# Fitting a helical minibinder to a pentatricopeptide repeat protein

A phenylalanine sits at the end of a target helix, next to an isoleucine, with hydrophobic side chains of the binder gathered around it. Elsewhere the site offers a second phenylalanine, a proline in a loop and a pair of glutamates. The target is a pentatricopeptide repeat-containing protein from Pentapetalae, and its partner is an 89-residue minibinder.

Target sequence: MQEERIKPNNVTFLSLLSACSHFGLVREGCEVYNSMKWIFGIQPNLDHYTCMVDLLGRYGKLKEALAIIVKMVIFPDGRIWGALLAACSVHEDIKLGEYTAKRLLELEPDNIGYHTLLSHVQASVGHWGEVEKVRRVMTEKDLKKKPR

Starting binder: SEIWRKFSKPLRELARLLEAAPKPDGHDPDDWEEFREGLREALREFVRLVKSPEFQKFMRENFRHFIEEDDEEEEEEEERRRRRRRRRR

Folding the sequences together gives this model.
């Protein structure tokens, strides 16, 4: 089975990039990604781009991760923007996190997961006290609402 | 195809490593770290091989249509830089 796959294809590189992301091999992942494009001439698909955003985001290379999304020849979806938003939360980048959440909500305004990710970004950068005050007030008022 | 066989060995090693990869939530931290470093070394060897002049020459001669567009732009930029250098001399 493995002997018949002697030349790399897009699935091969997805497996390599996914492993790099999972094990935190940022430099090696970037070199693999570049070899995929420039040596093997294999066009990345959305899964490859998303793996690269995850990889770069883990290492705090948020501007490089955004550059992947902006320069990719495929229309970005919620998974890749979500990966960038998660990285913004971890690295406390408020400006990029809010920009990214805006792109996510433009794609899917009713996606509860994207609203949750935005709340995590805001809480992680020290707005937790303001969020807790608002939640306490809302909870107290909710006790007066009609039961379901 | 013979060159593909010669350069496919690192890919087979990487595939075997990935199939044997430990899961993060149930494994000894030392096993995870050892695997991670083994994977790093295998990836670096793969990259070194594919960046070698022999392999890149093979790719250009046999798969030119995969890399042609971007190389053309780089060569044009390098040629402009060389002409600028000549003018300064």
């Amino acid at each position: 089975m493995q002997e018949e796959r002697i030349k790399p294809n897009n699935v091969t590189f997805l497996s390599l990039l996914s492993a790099c992301s999972h094990f935190g091999l940022v430099r090696e992942g970037c070199e693999v990604y570049n070899s995929m494009k420039w040596i093997f001439g294999i066009q990345p698909n959305l899964d490859h781009y998303t793996c690269m955003v995850d990889l770069l985001g883990r290492y705090g290379k948020l501007k490089e991760a955004l550059a992947i999304i902006v320069k990719m020849v495929i229309f970005p979806d919620g998974r890749i923007w979500g990966a960038l938003l998660a990285a913004c939360s971890v690295h406390e980048d408020i400006k990029l996190g809010e920009y990214t959440a805006k792109r996510l909500l433009e794609l899917e305004p009713d996606n509860i997961g994207y609203h949750t990710l935005l709340s995590h970004v805001q809480a992680s950068v020290g707005h937790w006290g303001e969020v807790e005050k608002v939640r306490r007030v809302m909870t107290e008022k909710d006790l007066k609402k009609k039961p379901r | 195809s013979e060159i593909w066989r010669k350069f496919s060995k690192p890919l087979r090693e990487l595939a075997r490593l990935l199939e044997a990869a430990p899961k993060p939530d149930g494994h000894d931290p030392d096993d995870w770290e050892e695997f991670r470093e083994g994977l790093r070394e295998a990836l670096r060897e793969f990259v070194r091989l594919v960046k070698s002049p022999e392999f890149q020459k093979f790719m250009r001669e046999n798969f030119r249509h995969f890399i042609e567009e971007d190389d053309e732009e780089e060569e044009e930029e390098e040629e402009r830089r060389r002409r600028r250098r000549r003018r300064r001399r």

Every structure here, and every gain or loss in binding, is a computed prediction that no measurement has confirmed. Each step mutates the incumbent, meaning the best design so far. Mutations are always in the binder, and target residues are identified as such.

## The proline loop and the central helices

Step 1 is L11K, in helix 1, where the leucine rests on target P8. The mutation is strongly disfavored by the calculation, and no reliable bound arrangement emerges. A likely reason is that lysine brings a charge to a nonpolar contact, where proline offers nothing to replace the water it sheds.

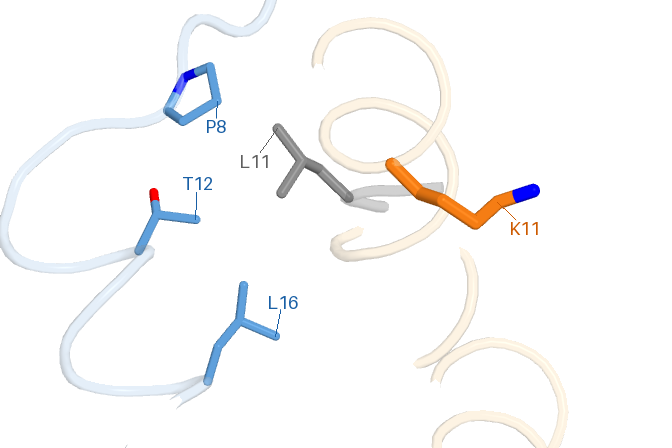
L11K near target P8, T12 and L16, with the old side chain in gray, the new one in orange and target residues in blue. Throughout, dashed lines are the polar contacts of just the one model drawn; the description keeps to bonds found in a majority of the models.

Step 2 combines L43A/D70N. L43, in helix 2, lies against target C20 and E28, while D70, in helix 4, has no lasting contact. The pair is heavily disfavored, and the binder cannot be placed with confidence. Alanine may leave a hollow in the interface, though the two mutations are not tested separately.

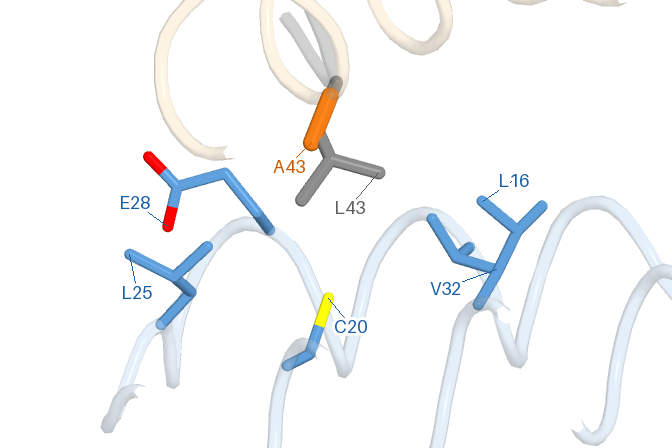
L43A among target L16, C20, L25, E28 and V32.

Step 3 is R40T/F55Y. Binder R40, in helix 2, touches target L25 and forms a salt bridge with target E28; F55, in helix 3, meets target I39 and F40. The calculation strongly disfavors this variant and leaves its position uncertain. Burying tyrosine's hydroxyl could be costly, but the blame cannot be assigned to either mutation.

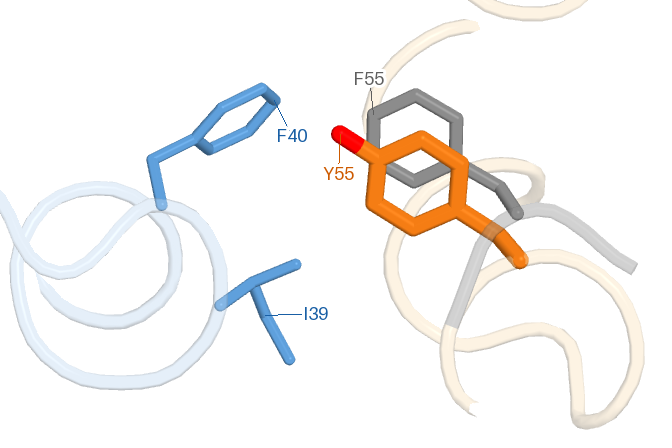
F55Y beside target I39 and F40.

Step 4, R36E, reverses a charge on helix 2. The arginine lies against target F23 and L25 and hydrogen-bonds to the backbone of target F23 and G24. Glutamate is disfavored by a wide margin, with no dependable model of the complex. Arginine can donate hydrogen bonds to backbone carbonyls, whereas the shorter, negative glutamate would probably repel them.

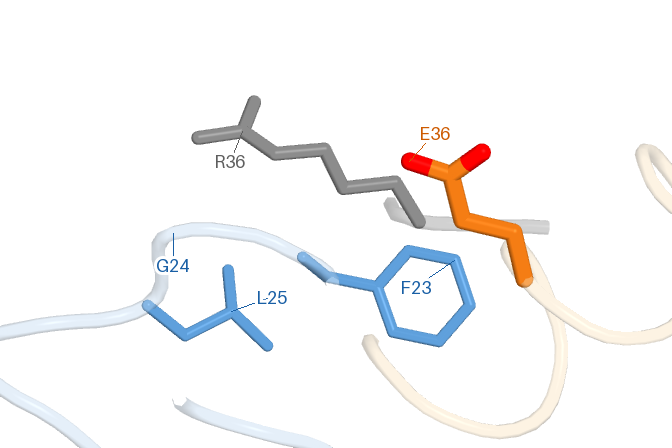
R36E next to target F23, G24 and L25.

In step 5, W32F/R40L shrinks the helix 2 ring that covers target F23 and replaces the arginine that reaches target L25 and E28. The combination is strongly disfavored. With no trustworthy pose, there are no new contacts to explain the result.

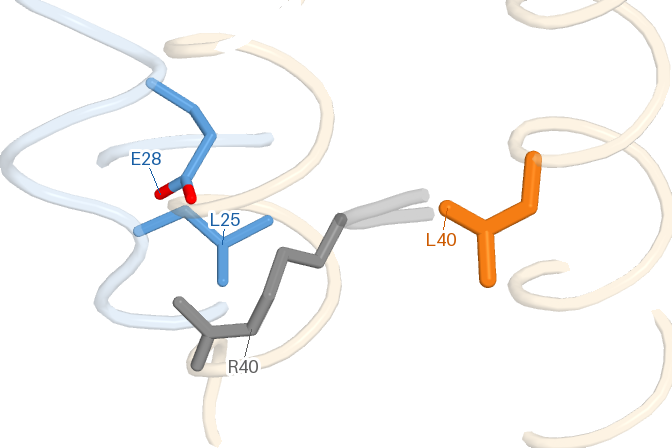
R40L near target L25 and E28, with the variant laid onto the earlier design's pose.

Step 6 tries L43F alone, at the leucine touching target C20 and E28. The calculation disfavors it. The ring keeps those neighbors and adds target L16, A19, L25 and V32; elsewhere, binder K51 gains a salt bridge to target E31 and binder L18 loses target S15. More contact need not mean a better fit, and the ring may crowd a space suited to leucine.

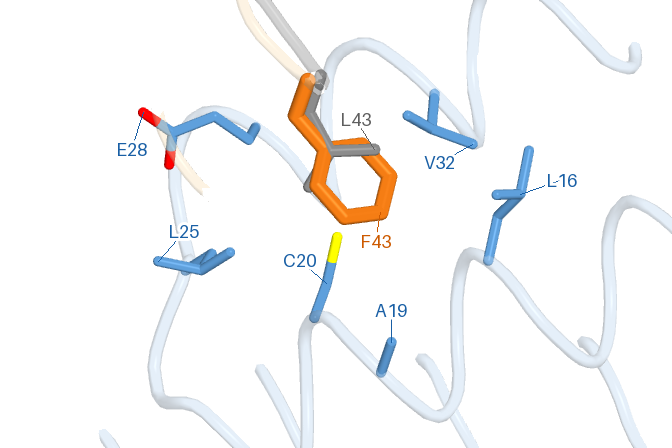
L43F surrounded by target L16, A19, C20, L25, E28 and V32.

Step 7 is F46V, at a helix 2 ring that spans target F13 and F40. Valine is heavily disfavored, and the model settles on no convincing complex. Such a short side chain probably cannot bridge the target's aromatic rings. The starting design is still the incumbent.

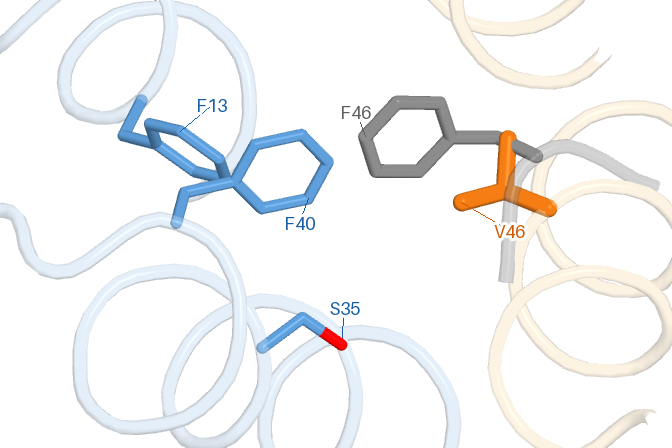
F46V with target F13, S35 and F40.

## Along the glutamate helix and out to the rim

Step 8 pairs V47L/E75M. V47, in helix 2, touches target E31, and E75, in helix 4, has no steady partner on the target. This variant is favored by the calculation and becomes the incumbent. L47 reaches target E28 and V32 as well as E31, while M75 makes no stable contact. Binder K51 gains a salt bridge with target E31, and binder F46 loses target F13. The longer leucine may fill the space between helices better, but its effect is not isolated.

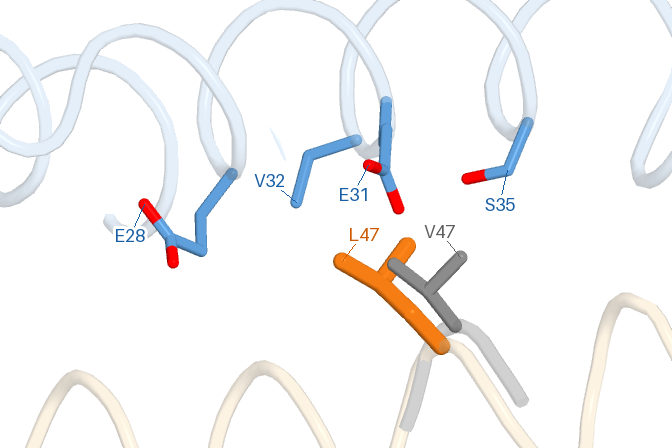
V47L facing target E28, E31, V32 and S35.

Step 9 is G26H/M59Y, changing a loop glycine with no regular target contact and a helix 3 methionine that leans on target F40. The calculation favors the pair, and both mutations carry forward. H26 finds no lasting partner, Y59 stays on target F40, and binder F63 now meets target K7. Ring-against-ring packing or a less flexible loop could each contribute.

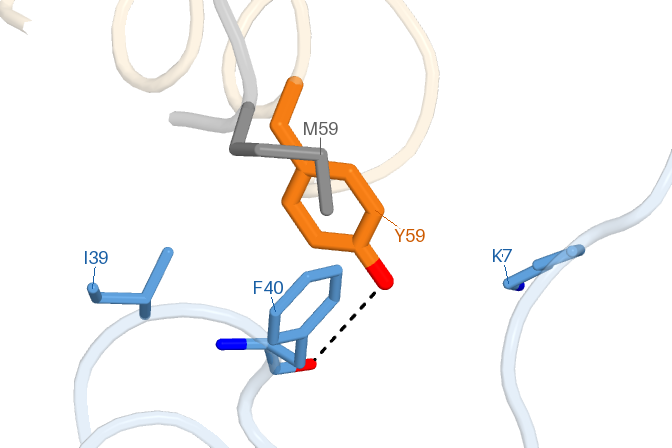
M59Y near target K7, I39 and F40.

Step 10 tests W32F by itself, at a tryptophan that now touches target H22 and F23. It is neither favored nor disfavored, so the incumbent stays. F32 keeps target F23, while both it and binder P24 lose target H22. A smaller ring seems sufficient. That casts suspicion on R40L in step 5, although the background has since changed.

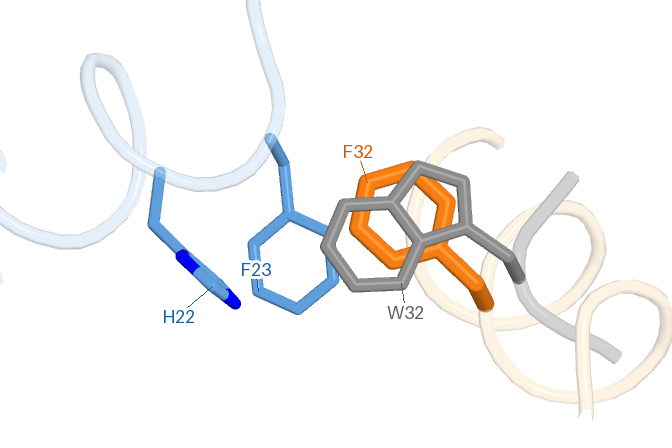
W32F beside target H22 and F23.

Step 11, L47V/F66Y, restores valine where leucine contacts target E31 and V32, and alters a loop residue that grazes target K7. The calculation has no real preference, and neither mutation is kept. V47 touches only target E31 and Y66 has no steady contact, but binder F46 regains target F13 and binder V50 regains target I39. Neighbors may compensate for the smaller side chain, which cautions against crediting step 8 to leucine alone.

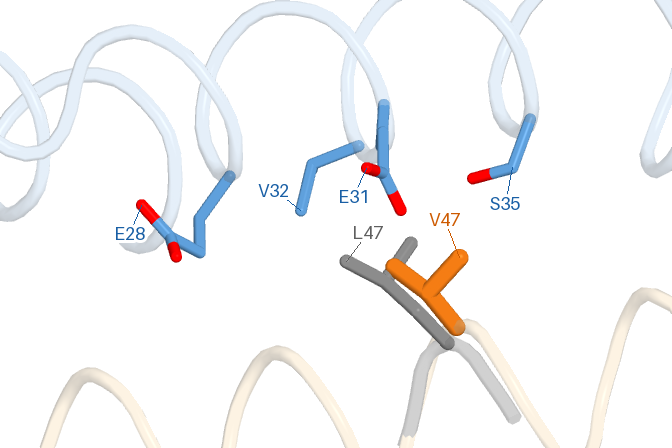
L47V opposite target E28, E31, V32 and S35.

## Around target F40 and the target's N-terminus

Step 12 makes the mutation V50F in helix 2, where valine sits against target F40. It is strongly disfavored. F50 still touches that ring, but the binder shifts, its Q56 leaving target I39 and its S1 meeting target E4. There is probably too little room for a phenylalanine here.

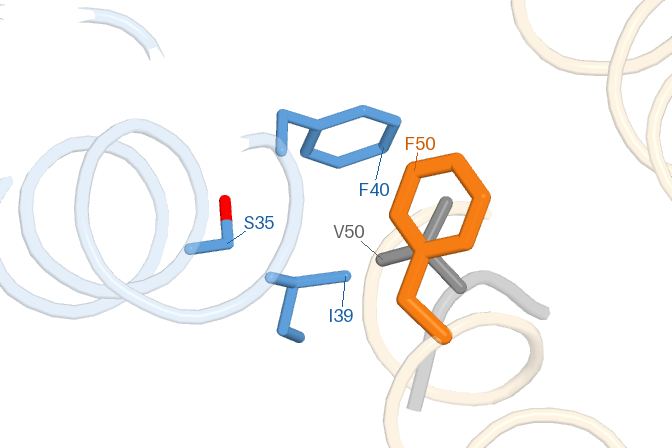
V50F with target S35, I39 and F40.

Step 13 is R5H/I67L. R5, in helix 1, just brushes target E3, and the loop residue I67 lightly touches target F40 and G41. The variant comes out level with the incumbent and is set aside. Neither new side chain holds a contact, though binder R12 picks up target I6. Such glancing contacts appear to matter little.

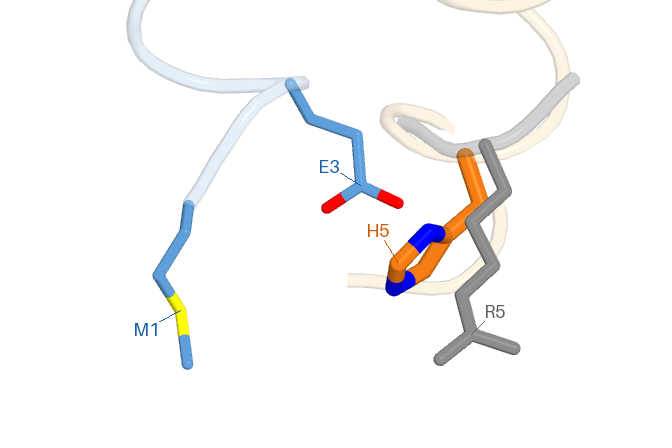
R5H near target M1 and E3.

In step 14, F55L replaces the helix 3 ring lying across target I39 and F40. The calculation disfavors the swap. Leucine retains only target I39, and the binder moves: its W4, F7 and F46 gain target F40, I39 and V32, respectively, while its F7, A21 and R40 lose target P8, F23 and E28. The phenylalanine's reach may help position the whole binder.

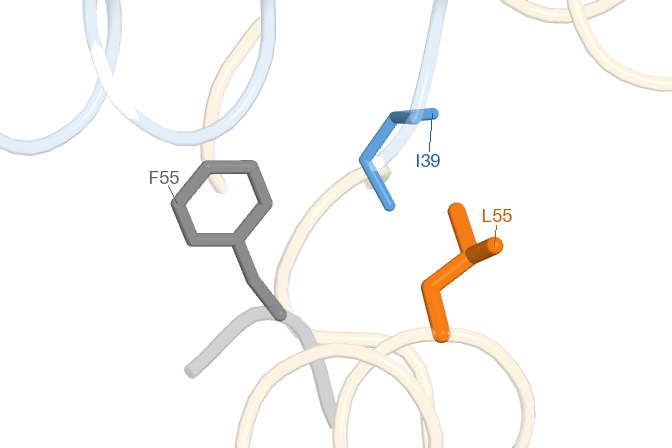
F55L beside target I39, with the old binder laid onto the new pose.

Step 15 puts R5Y/F7W into helix 1, where R5 skims target E3 and F7 rests on target P8 and F40. The pair is neither favored nor disfavored, and the incumbent holds. Neither new ring makes a persistent contact, suggesting that the packing of binder F7 is dispensable.

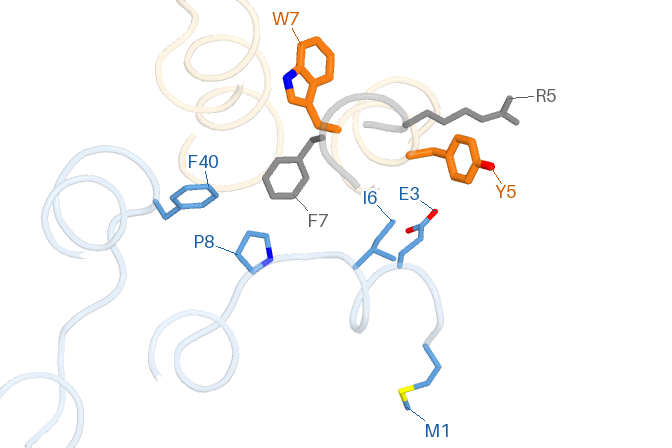
F7W and R5Y with target M1, E3, I6, P8 and F40.

## Across the face of binder helices 1 and 2

Step 16 is R40D, at the binder arginine that touches target L25 and forms a salt bridge with target E28. The charge reversal is favored by the calculation, giving a new incumbent. D40 has no steady target contact, and the binder resettles. Its R12, L18 and F35 gain target I6, L16 and A19, respectively, while its F7 leaves target P8 and F40 and its A21 leaves target F23.

The benefit may come from this new seating. Losing the salt bridge is therefore a doubtful explanation for steps 3 and 5, where threonine and leucine each came with another mutation in an earlier background.

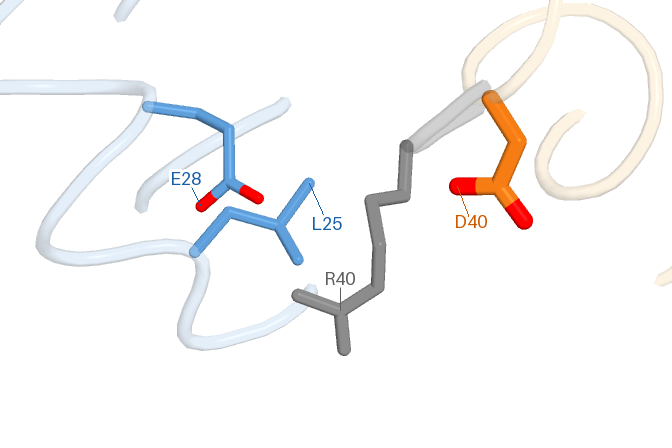
R40D near target L25 and E28.

Step 17 combines L11F/E68D, at the leucine on target P8 and a helix 4 glutamate without a stable contact. This variant is disfavored. F11 keeps target P8 and adds target F40, binder L47 gains target V32, and D68 remains unengaged. These contacts do not explain the decline, though together with step 1 the result hints that position 11 suits a nonpolar side chain of moderate size.

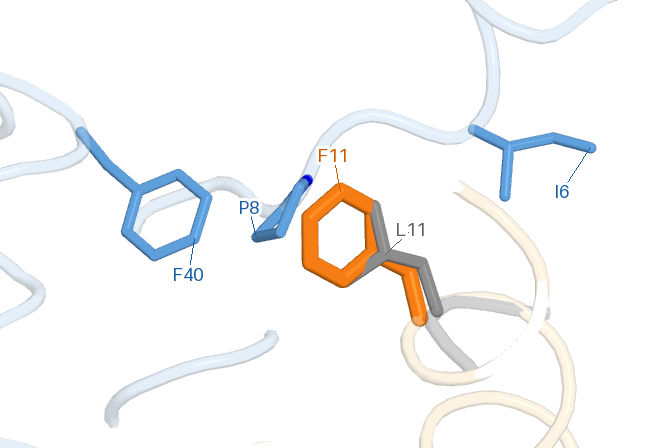
L11F among target I6, P8 and F40.

Step 18, L18V, shortens a helix 1 side chain that lies on target S15 and L16. The calculation disfavors it. Valine touches target T12 and S15 but misses L16, and binder R64 loses its hydrogen bond to the backbone of target W38. Shorter reach and valine's weaker tendency to form helices are both plausible causes.

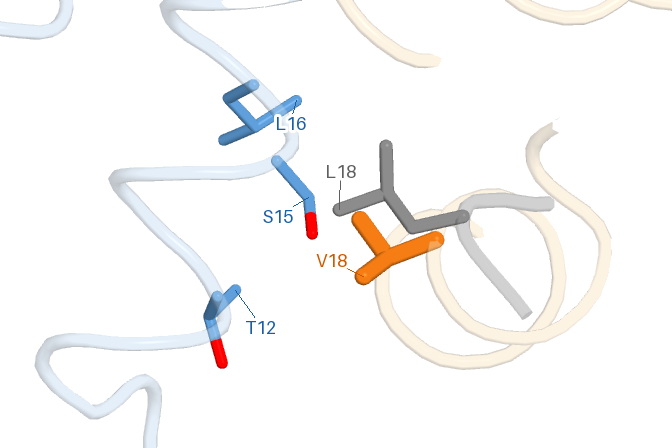
L18V facing target T12, S15 and L16.

## The whole interface

The best design overall is the incumbent from step 16, carrying G26H/R40D/V47L/M59Y/E75M. The calculation strongly favors it over the start and models its interface with confidence.

Final binder: SEIWRKFSKPLRELARLLEAAPKPDHHDPDDWEEFREGLDEALREFLRLVKSPEFQKFYRENFRHFIEEDDEEEMEEEERRRRRRRRRR

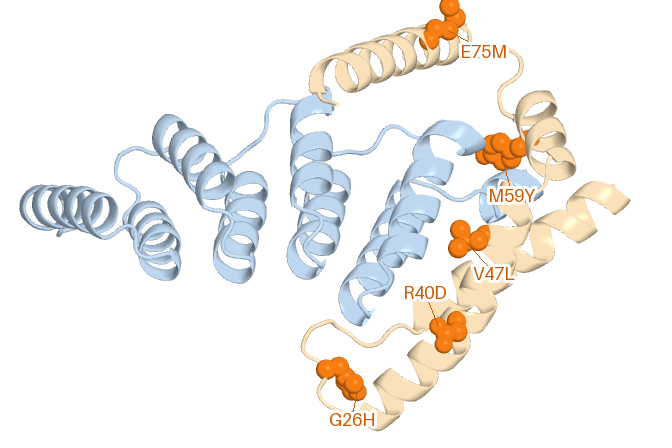
The final complex, with the target in pale blue, the binder in pale orange and side chains that differ from the start as orange spheres.

The predictions favor a hydrophobic face with closely matched side-chain sizes. Leucine suits binder position 11 against target P8, position 18 against target S15 and L16, and position 43 against target L16 and E28. Around target F40, they favor phenylalanines at binder positions 46 and 55 and a compact valine at 50. Tyrosine at 59 also fits there, although its gain is shared with G26H.

At target F23, the predictions support arginine at binder position 36 and accept tryptophan or phenylalanine at 32. Near the target's glutamates, leucine or valine appears workable at binder position 47, binder K51 pairs with target E31, and aspartate is preferred to arginine at binder position 40. Positions 5, 7, 66 and 67 of the binder tolerate the substitutions tried.

The changes to avoid, on these predictions, are lysine at binder position 11, an acid at 36, bulky rings at 43 or 50, and smaller side chains at 18, 46 or 55. Alanine at 43, phenylalanine at 11, tyrosine at 55, and threonine or leucine at 40 are also suspect, though each appears only alongside another mutation.